Side-chain preferences of a minibinder against an Actinophytocola anti-sigma factor antagonist

A leucine near the end of a helix marked the centre of the site studied on the anti-sigma factor antagonist from Actinophytocola. Beside it ran a strand bearing an isoleucine and an arginine. All structures and outcomes described here were computed, and none was tested in the laboratory.

Target sequence: MVVHIEREIHDFVVLTRVHGELDHDSLDQLRRAFATALALATPPFPLVVDLDGVTFLTSAGLNELYLTDQRARARGVDLRIVATRREVLRPMEITRLTDLLDVRETLQDALSTAVTAKQP

Starting binder sequence: MSDKKLAKKGLKIIDKYPKDLKKVKKLLKEKVKPGSEVYDLLLIIANKVEKGDLNKKQSEEVVDNFFN

Modelled complex:
């Protein structure tokens, strides 16, 4: 299955939007997209991964989300996940990944920052 | 010109003045609209190059991957 990945920058928030199935066949694209986002990540601005275009999420995709969150934490970067579809939320709930990840219901909420702009 | 080509031109400016972020910002504003996605991308890269967090090769890879 082919994934389509869109990348955006919103006021120094790096946004990665994923469409399609997150499975073994899409892992190389997914890993590369997340590595690129992490390379651009600039605290205190969050990284945002929008999964609302995802139609199917396997254990391979779940593991990659988990590893990306660990890498973000190591760099002091907040990772925010946009997910509203049951096809995404249910697998995350079953594996308890929703207890670890910062899941937001809207892209607008995920892109917003309550952090004072201290970097000119 | 495409955003990718514009970003690559911006990388040449960053590579020429890797330790002079103020000059890079000034020159980038002349070629890329401030506040645009390409400008913000280049500013992030310029900051990271100045800090030594990205080198020239890594910056080119980031741009290539961002627009791929």
């Amino acid at each position: 299955m082919v994934v389509h990945i869109e990348r955006e920058i919103h006021d120094f928030v790096v946004l990665t939007r994923v469409h399609g199935e997150l499975d073994h066949d899409s892992l190389d694209q997914l890993r590369r997209a997340f590595a690129t986002a992490l390379a651009l990540a600039t605290p205190p601005f969050p990284l945002v991964v929008d999964l609302d275009g995802v139609t199917f999420l396997t254990s391979a995709g779940l593991n990659e989300l988990y590893l990306t969150d660990q890498r973000a934490r190591a760099r002091g970067v907040d990772l925010r996940i946009v997910a509203t579809r049951r096809e995404v939320l249910r697998p995350m709930e079953i594996t308890r990944l929703t207890d670890l990840l910062d899941v937001r219901e809207t892209l607008q909420d995920a892109l917003s920052t309550a952090v004072t702009a201290k970097q000119p | 010109m495409s955003d990718k080509k514009l970003a690559k031109k911006g990388l040449k400016i960053i590579d020429k003045y890797p330790k002079d972020l103020k000059k890079v910002k000034k020159l980038l504003k002349e070629k890329v609209k401030p506040g645009s996605e390409v400008y913000d991308l280049l500013l992030i890269i310029a900051n990271k190059v100045e800090k030594g967090d990205l080198n020239k090769k890594q910056s080119e890879e980031v741009v290539d991957n961002f627009f791929n």

The 68-residue binder faced this leucine, target L40, with helix 3 (including positions 37 to 48) and helix 4 (including 58 to 66). Each mutant was made from the best design so far and compared with it, and all substitutions were in the binder.

1. E37->D + L41->W + L43->M altered helix 3, where E37 touched target E8 and hydrogen-bonded to the I9 backbone, L41 met target I9 and L40, and L43 met target F12. Predicted affinity fell sharply. No reliable complex emerged, perhaps because tryptophan was too bulky or aspartate too short.

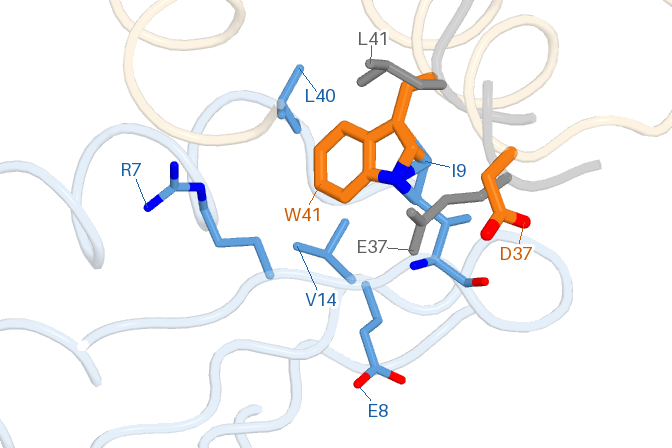
L41->W and E37->D near target R7, E8, I9 and L40, with old side chains gray, new ones orange and target residues blue. These views use one predicted model apiece and draw its polar contacts as dashes; the text counts only contacts that most of the models share.

2. K48->L + D53->K replaced a lysine that lay against target A39 and L40 and bonded to the A41 backbone, and a loop aspartate with no lasting contact. The predicted effect was strongly negative. The binder moved to another surface, with K53 on target L100, possibly because leucine could not supply the original hydrogen bond.

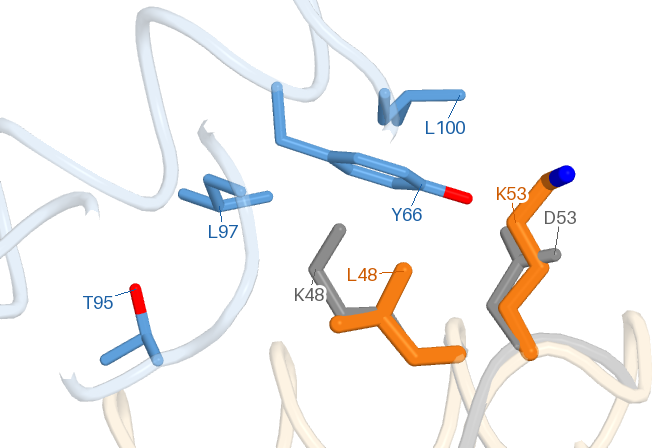
K48->L and D53->K in superimposed binders, with target Y66, T95, L97 and L100.

3. L43->K + K48->R + F66->E + N68->H changed the residues facing target F12 (L43), A39 to A41 (K48), R7 to I9 and L40 (F66), and R7 (N68). The mutant was predicted to diminish binding greatly. It had no dependable placement, plausibly because charges had replaced hydrophobic contacts.

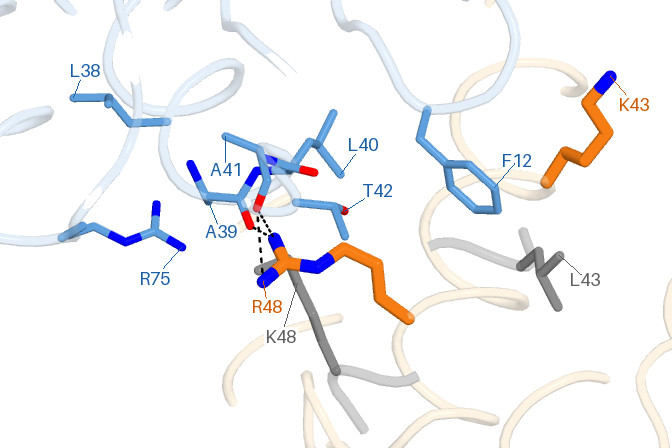
K48->R and L43->K near target F12, A39, L40 and A41.

4. In L41->V + I44->K + N65->D, both hydrophobic residues had touched target I9 and L40, I44 also reached target F12, and N65 bonded to target R7 and T36. Predicted affinity rose, and all three substitutions were kept. V41 stayed on target I9. K44 preserved the isoleucine's contacts, added target V14, and hydrogen-bonded to target T42 and the F12 and L40 backbones, while D65 formed a salt bridge with target R7. Lysine probably suited this spot because its hydrocarbon stem could cover nonpolar residues while its amine reached oxygen atoms beyond them, although its contribution was not isolated.

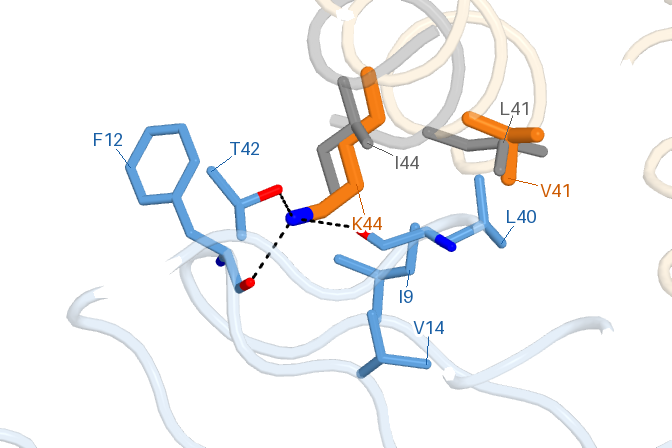
I44->K and L41->V with target I9, F12, V14, L40 and T42.

5. Before E37->A + V41->I + L54->G + F66->M, E37 grazed the target strand, V41 met target I9, L54 brushed target A39, and F66 spanned strand and helix. Predicted affinity dropped steeply. The complex became uncertain, perhaps for want of the broad aromatic ring.

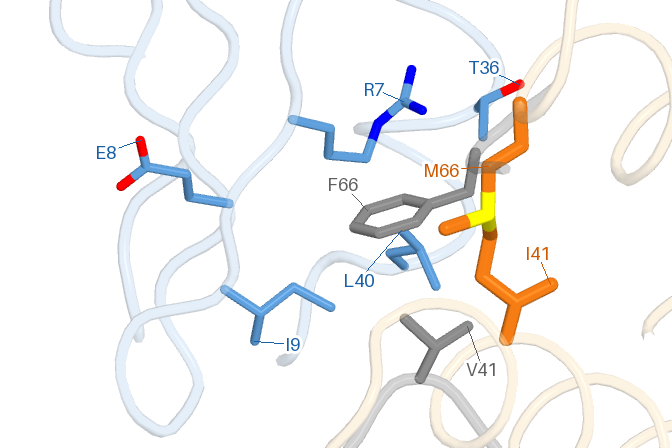
F66->M and V41->I with target R7, I9, T36 and L40.

6. E37->Q + L54->K changed two residues in only glancing contact, with target R7 to I9 and A39 respectively. The predicted effect was positive, and both were carried forward. Q37 rested on target E8 and bonded to the I9 backbone, K54 made no lasting contact, and binder D40 and Q58 now met target I9 and A39 respectively. Removing a negative charge beside target E8 may have eased the approach.

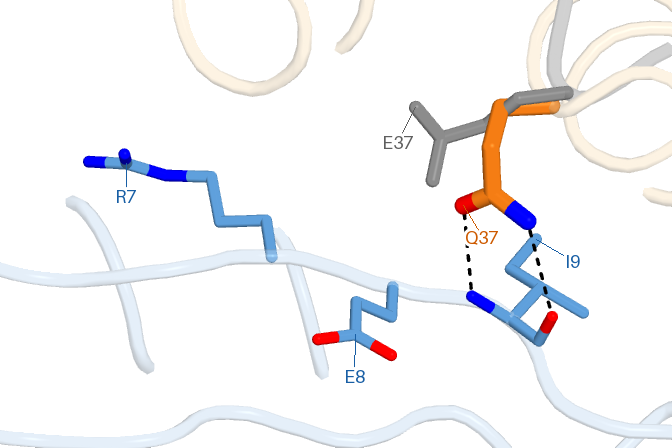
E37->Q beside target R7, E8 and I9.

7. D40->E + K48->E + D65->S altered the contact with target I9, the bond to the target A41 backbone and the salt bridge with target R7. Modelled affinity fell heavily. No settled arrangement was found, plausibly because glutamate could not donate lysine's hydrogen bond and serine lacked aspartate's charge.

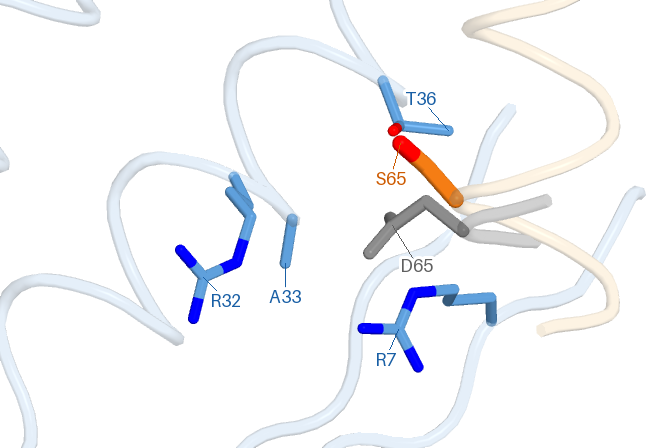
D65->S in superimposed binders, with target R7, R32, A33 and T36.

8. K44->F + D65->E replaced the lysine bonded to target F12, L40 and T42 and the aspartate paired with target R7. The predicted effect was severely negative. The binder could not be placed with confidence, and phenylalanine's inability to make the lysine's hydrogen bonds was one likely cause.

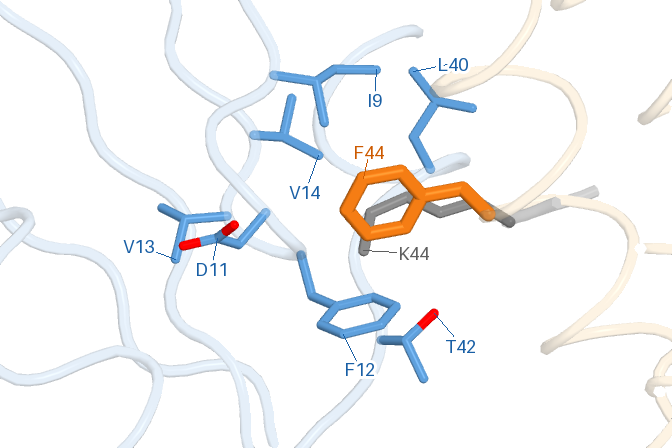
K44->F among target I9, F12, V14, L40 and T42.

9. D40->S + K48->W changed residues touching target I9 and target A39 to A41. The pair was predicted to diminish binding substantially. Both new residues kept the packing, but the bond to target A41 vanished, as did the contacts of binder K44 with target F12 and binder Q58 with target A39. Bulk apparently did not compensate.

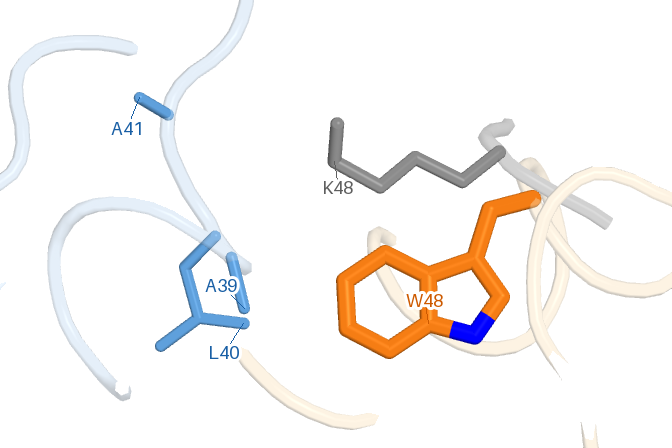
K48->W beside target A39, L40 and A41.

10. K44->F + D65->I + F66->W removed the side chains bonded to target T42 and R7 and enlarged the ring on target I9 and L40. A large fall in predicted affinity followed. The lack of a credible complex suggested that extra hydrophobic surface could not replace polar pairing.

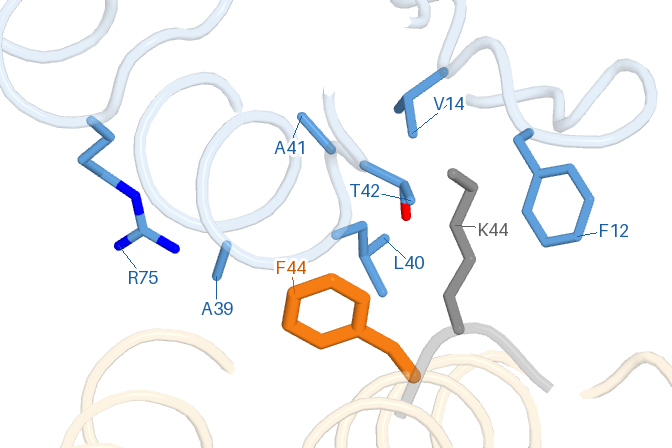
K44->F near target F12, V14, L40 and T42.

11. K44->R + D65->E + F66->A kept the charges facing target T42 and R7 but removed the ring lying across target I9 and L40. The predicted effect was strongly negative. Placement was unreliable; alanine probably left a gap, and arginine's broad tip may have fitted poorly.

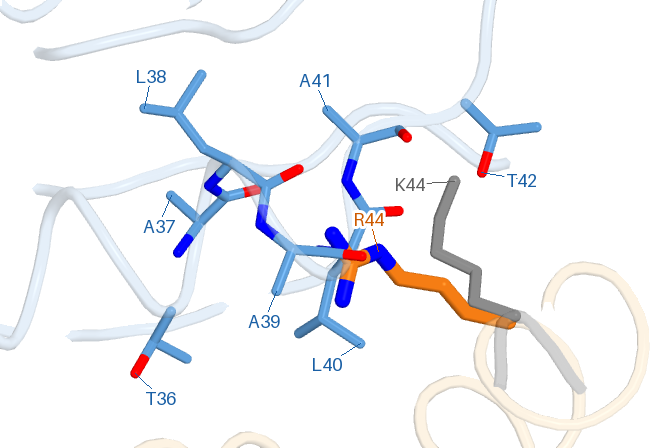
K44->R in superimposed binders, with target T36, A39, L40 and T42.

12. K44->F + K48->L + V62->L + D65->N changed three residues around target L40 and the partner of target R7. Computed affinity fell far. No trustworthy complex resulted, perhaps because both lysine amines and the salt bridge were removed together.

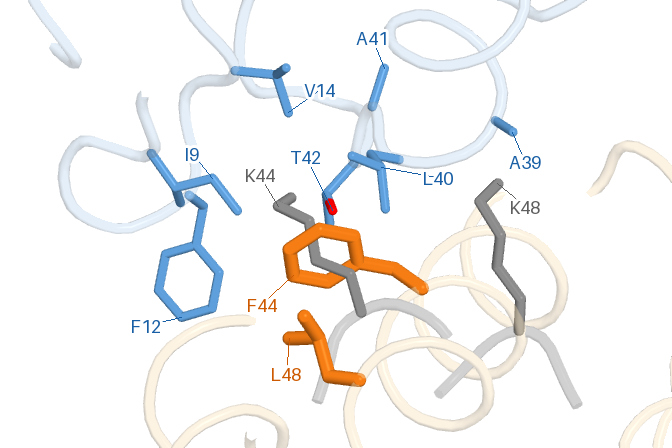
K44->F and K48->L with target I9, F12, L40, A41 and T42.

13. Q58->K + V62->I altered helix 4, where Q58 touched target A39 and V62 touched target T36 and L40. Predicted affinity fell. I62 lay against target A39 and L40, while binder positions 48 and 58 both lost contact with A39, which may have loosened this edge of the interface.

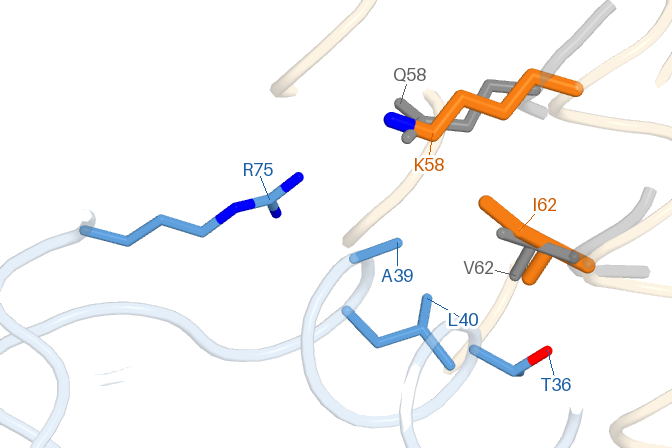
V62->I and Q58->K near target T36, A39 and L40.

14. L43->V + K44->Q replaced a leucine by then without lasting contact and the lysine lying between target I9, F12, V14 and L40. The predicted effect was markedly negative. V43 only brushed target F12. Q44 still bonded to target F12 and T42 but lost V14 and L40, suggesting that a shorter, neutral donor did only part of the job.

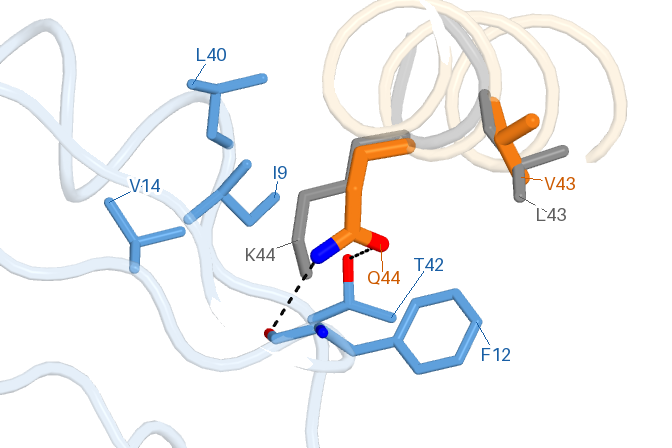
K44->Q and L43->V with target I9, F12, V14, L40 and T42.

15. L43->F + K48->W + F66->Y changed the unengaged leucine, the lysine bonded to target A41 and the ring on target I9 and L40. The mutant was expected to diminish binding severely. Its position was uncertain, so contacts offered no explanation, although W48 had also featured in mutant 9.

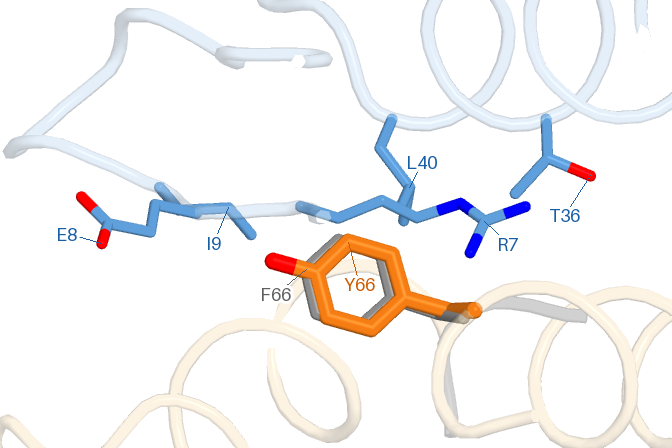
F66->Y near target R7, E8, I9, T36 and L40.

16. Q37->E + D40->S + F66->Y altered residues that all contacted target I9, Q37 through a hydrogen bond. Predicted affinity fell sharply. S40 stayed on target I9, but E37 lost the bond and Y66 lost target E8. Repulsion between binder E37 and target E8, or the added ring hydroxyl, may have been responsible.

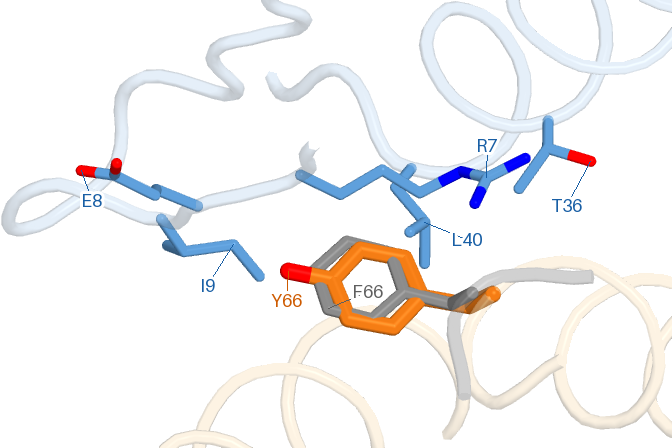
F66->Y with target R7, E8, I9, T36 and L40.

17. V41->L + D65->E lengthened the residue on target I9 and L40 and the acid bonded to target R7 and T36. The predicted effect was strongly negative. L41 kept its partners and E65 added a salt bridge with target R32, but the hydrogen bond to target T36 disappeared, along with some packing on T36 and A39. The longer side chains may have displaced their neighbours.

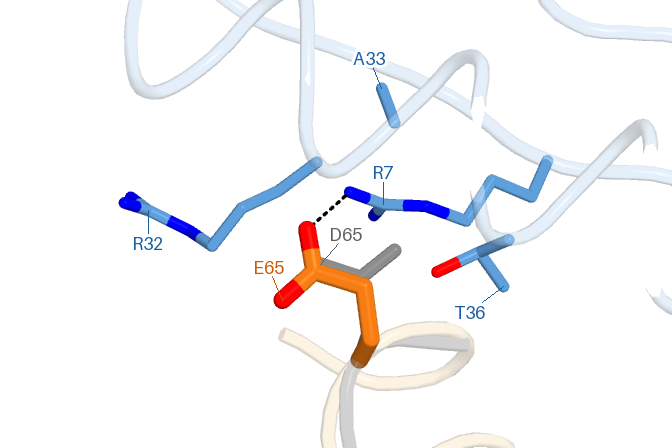
D65->E beside target R7, R32, A33 and T36.

18. Q58->N + D65->E shortened the residue on target A39 and lengthened the partner of target R7 and T36. These changes were predicted to diminish binding. N58 lost its contact, and E65 again bridged target R7 and R32 without bonding to T36. The extra salt bridge seemingly did not offset the losses.

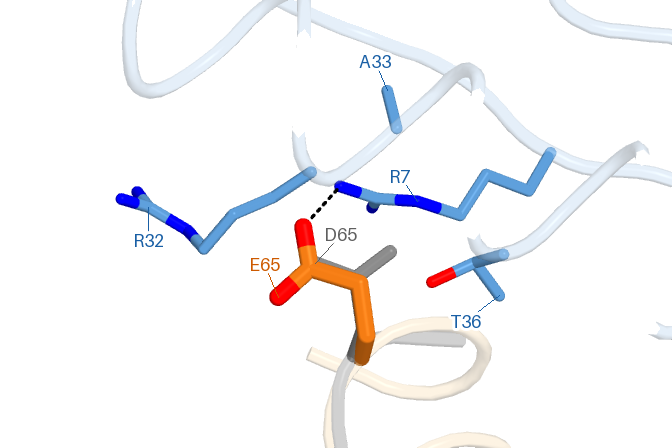
D65->E with target R7, R32, A33 and T36.

19. D40->K + D53->E + K54->L + V62->I changed the aspartate on target I9, two loop residues without lasting contacts, and the valine on target T36 and L40. Predicted affinity rose, and the substitutions were retained. K40 hydrogen-bonded to the target I9 backbone, I62 met target A39 and L40, L54 grazed target A39, and E53 stayed free. The new bond and a positive charge near target E8 and D11 plausibly helped, but no substitution was tested alone.

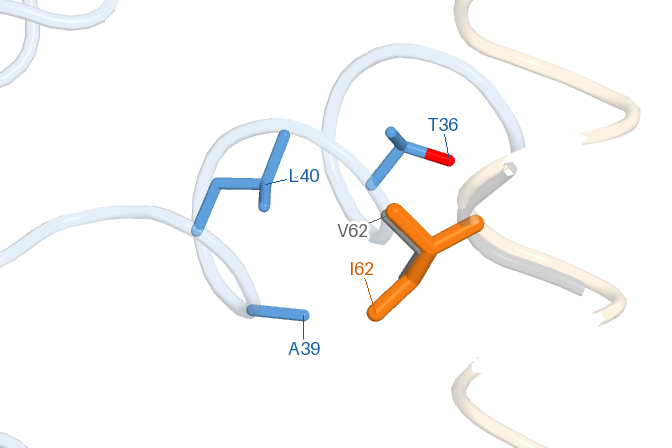
V62->I beside target T36, A39 and L40.

Mutant 19 was the best design overall, with a confidently modelled interface and predicted binding far better than at the start. It carried E37->Q + D40->K + L41->V + I44->K + D53->E + V62->I + N65->D, position 54 having returned to leucine.

Final binder sequence: MSDKKLAKKGLKIIDKYPKDLKKVKKLLKEKVKPGSQVYKVLLKIANKVEKGELNKKQSEEIVDDFFN

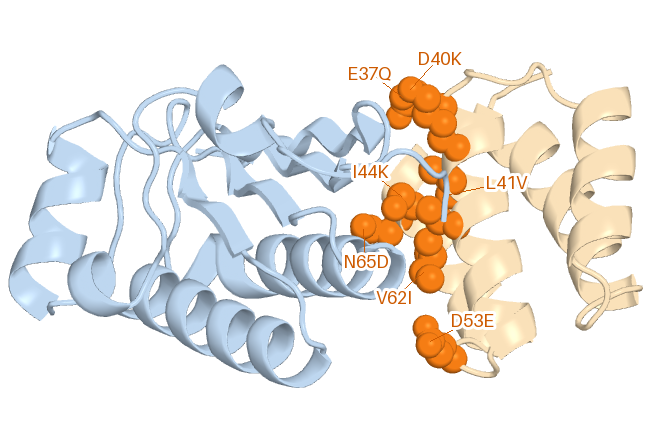
The final complex, with the target pale blue, the binder pale orange and side chains that differ from the start as orange spheres.

The predictions favored a binder that covered target I9 and L40 with closely fitting nonpolar groups and donated hydrogen bonds to the surrounding backbone. On helix 3, this meant lysines at 44 and 48, which did both, a neutral amide at 37, a long donor such as lysine at 40 and a compact valine at 41. On helix 4, it meant valine or isoleucine at 62, phenylalanine at 66, and aspartate at 65 to engage both target R7 and T36. Since substitutions always came in groups, these preferences remained inferences. The predictions argued against replacing K44 or K48, especially with hydrophobic residues, and against restoring an acid at 37, enlarging 41, lengthening or neutralizing D65, or exchanging F66.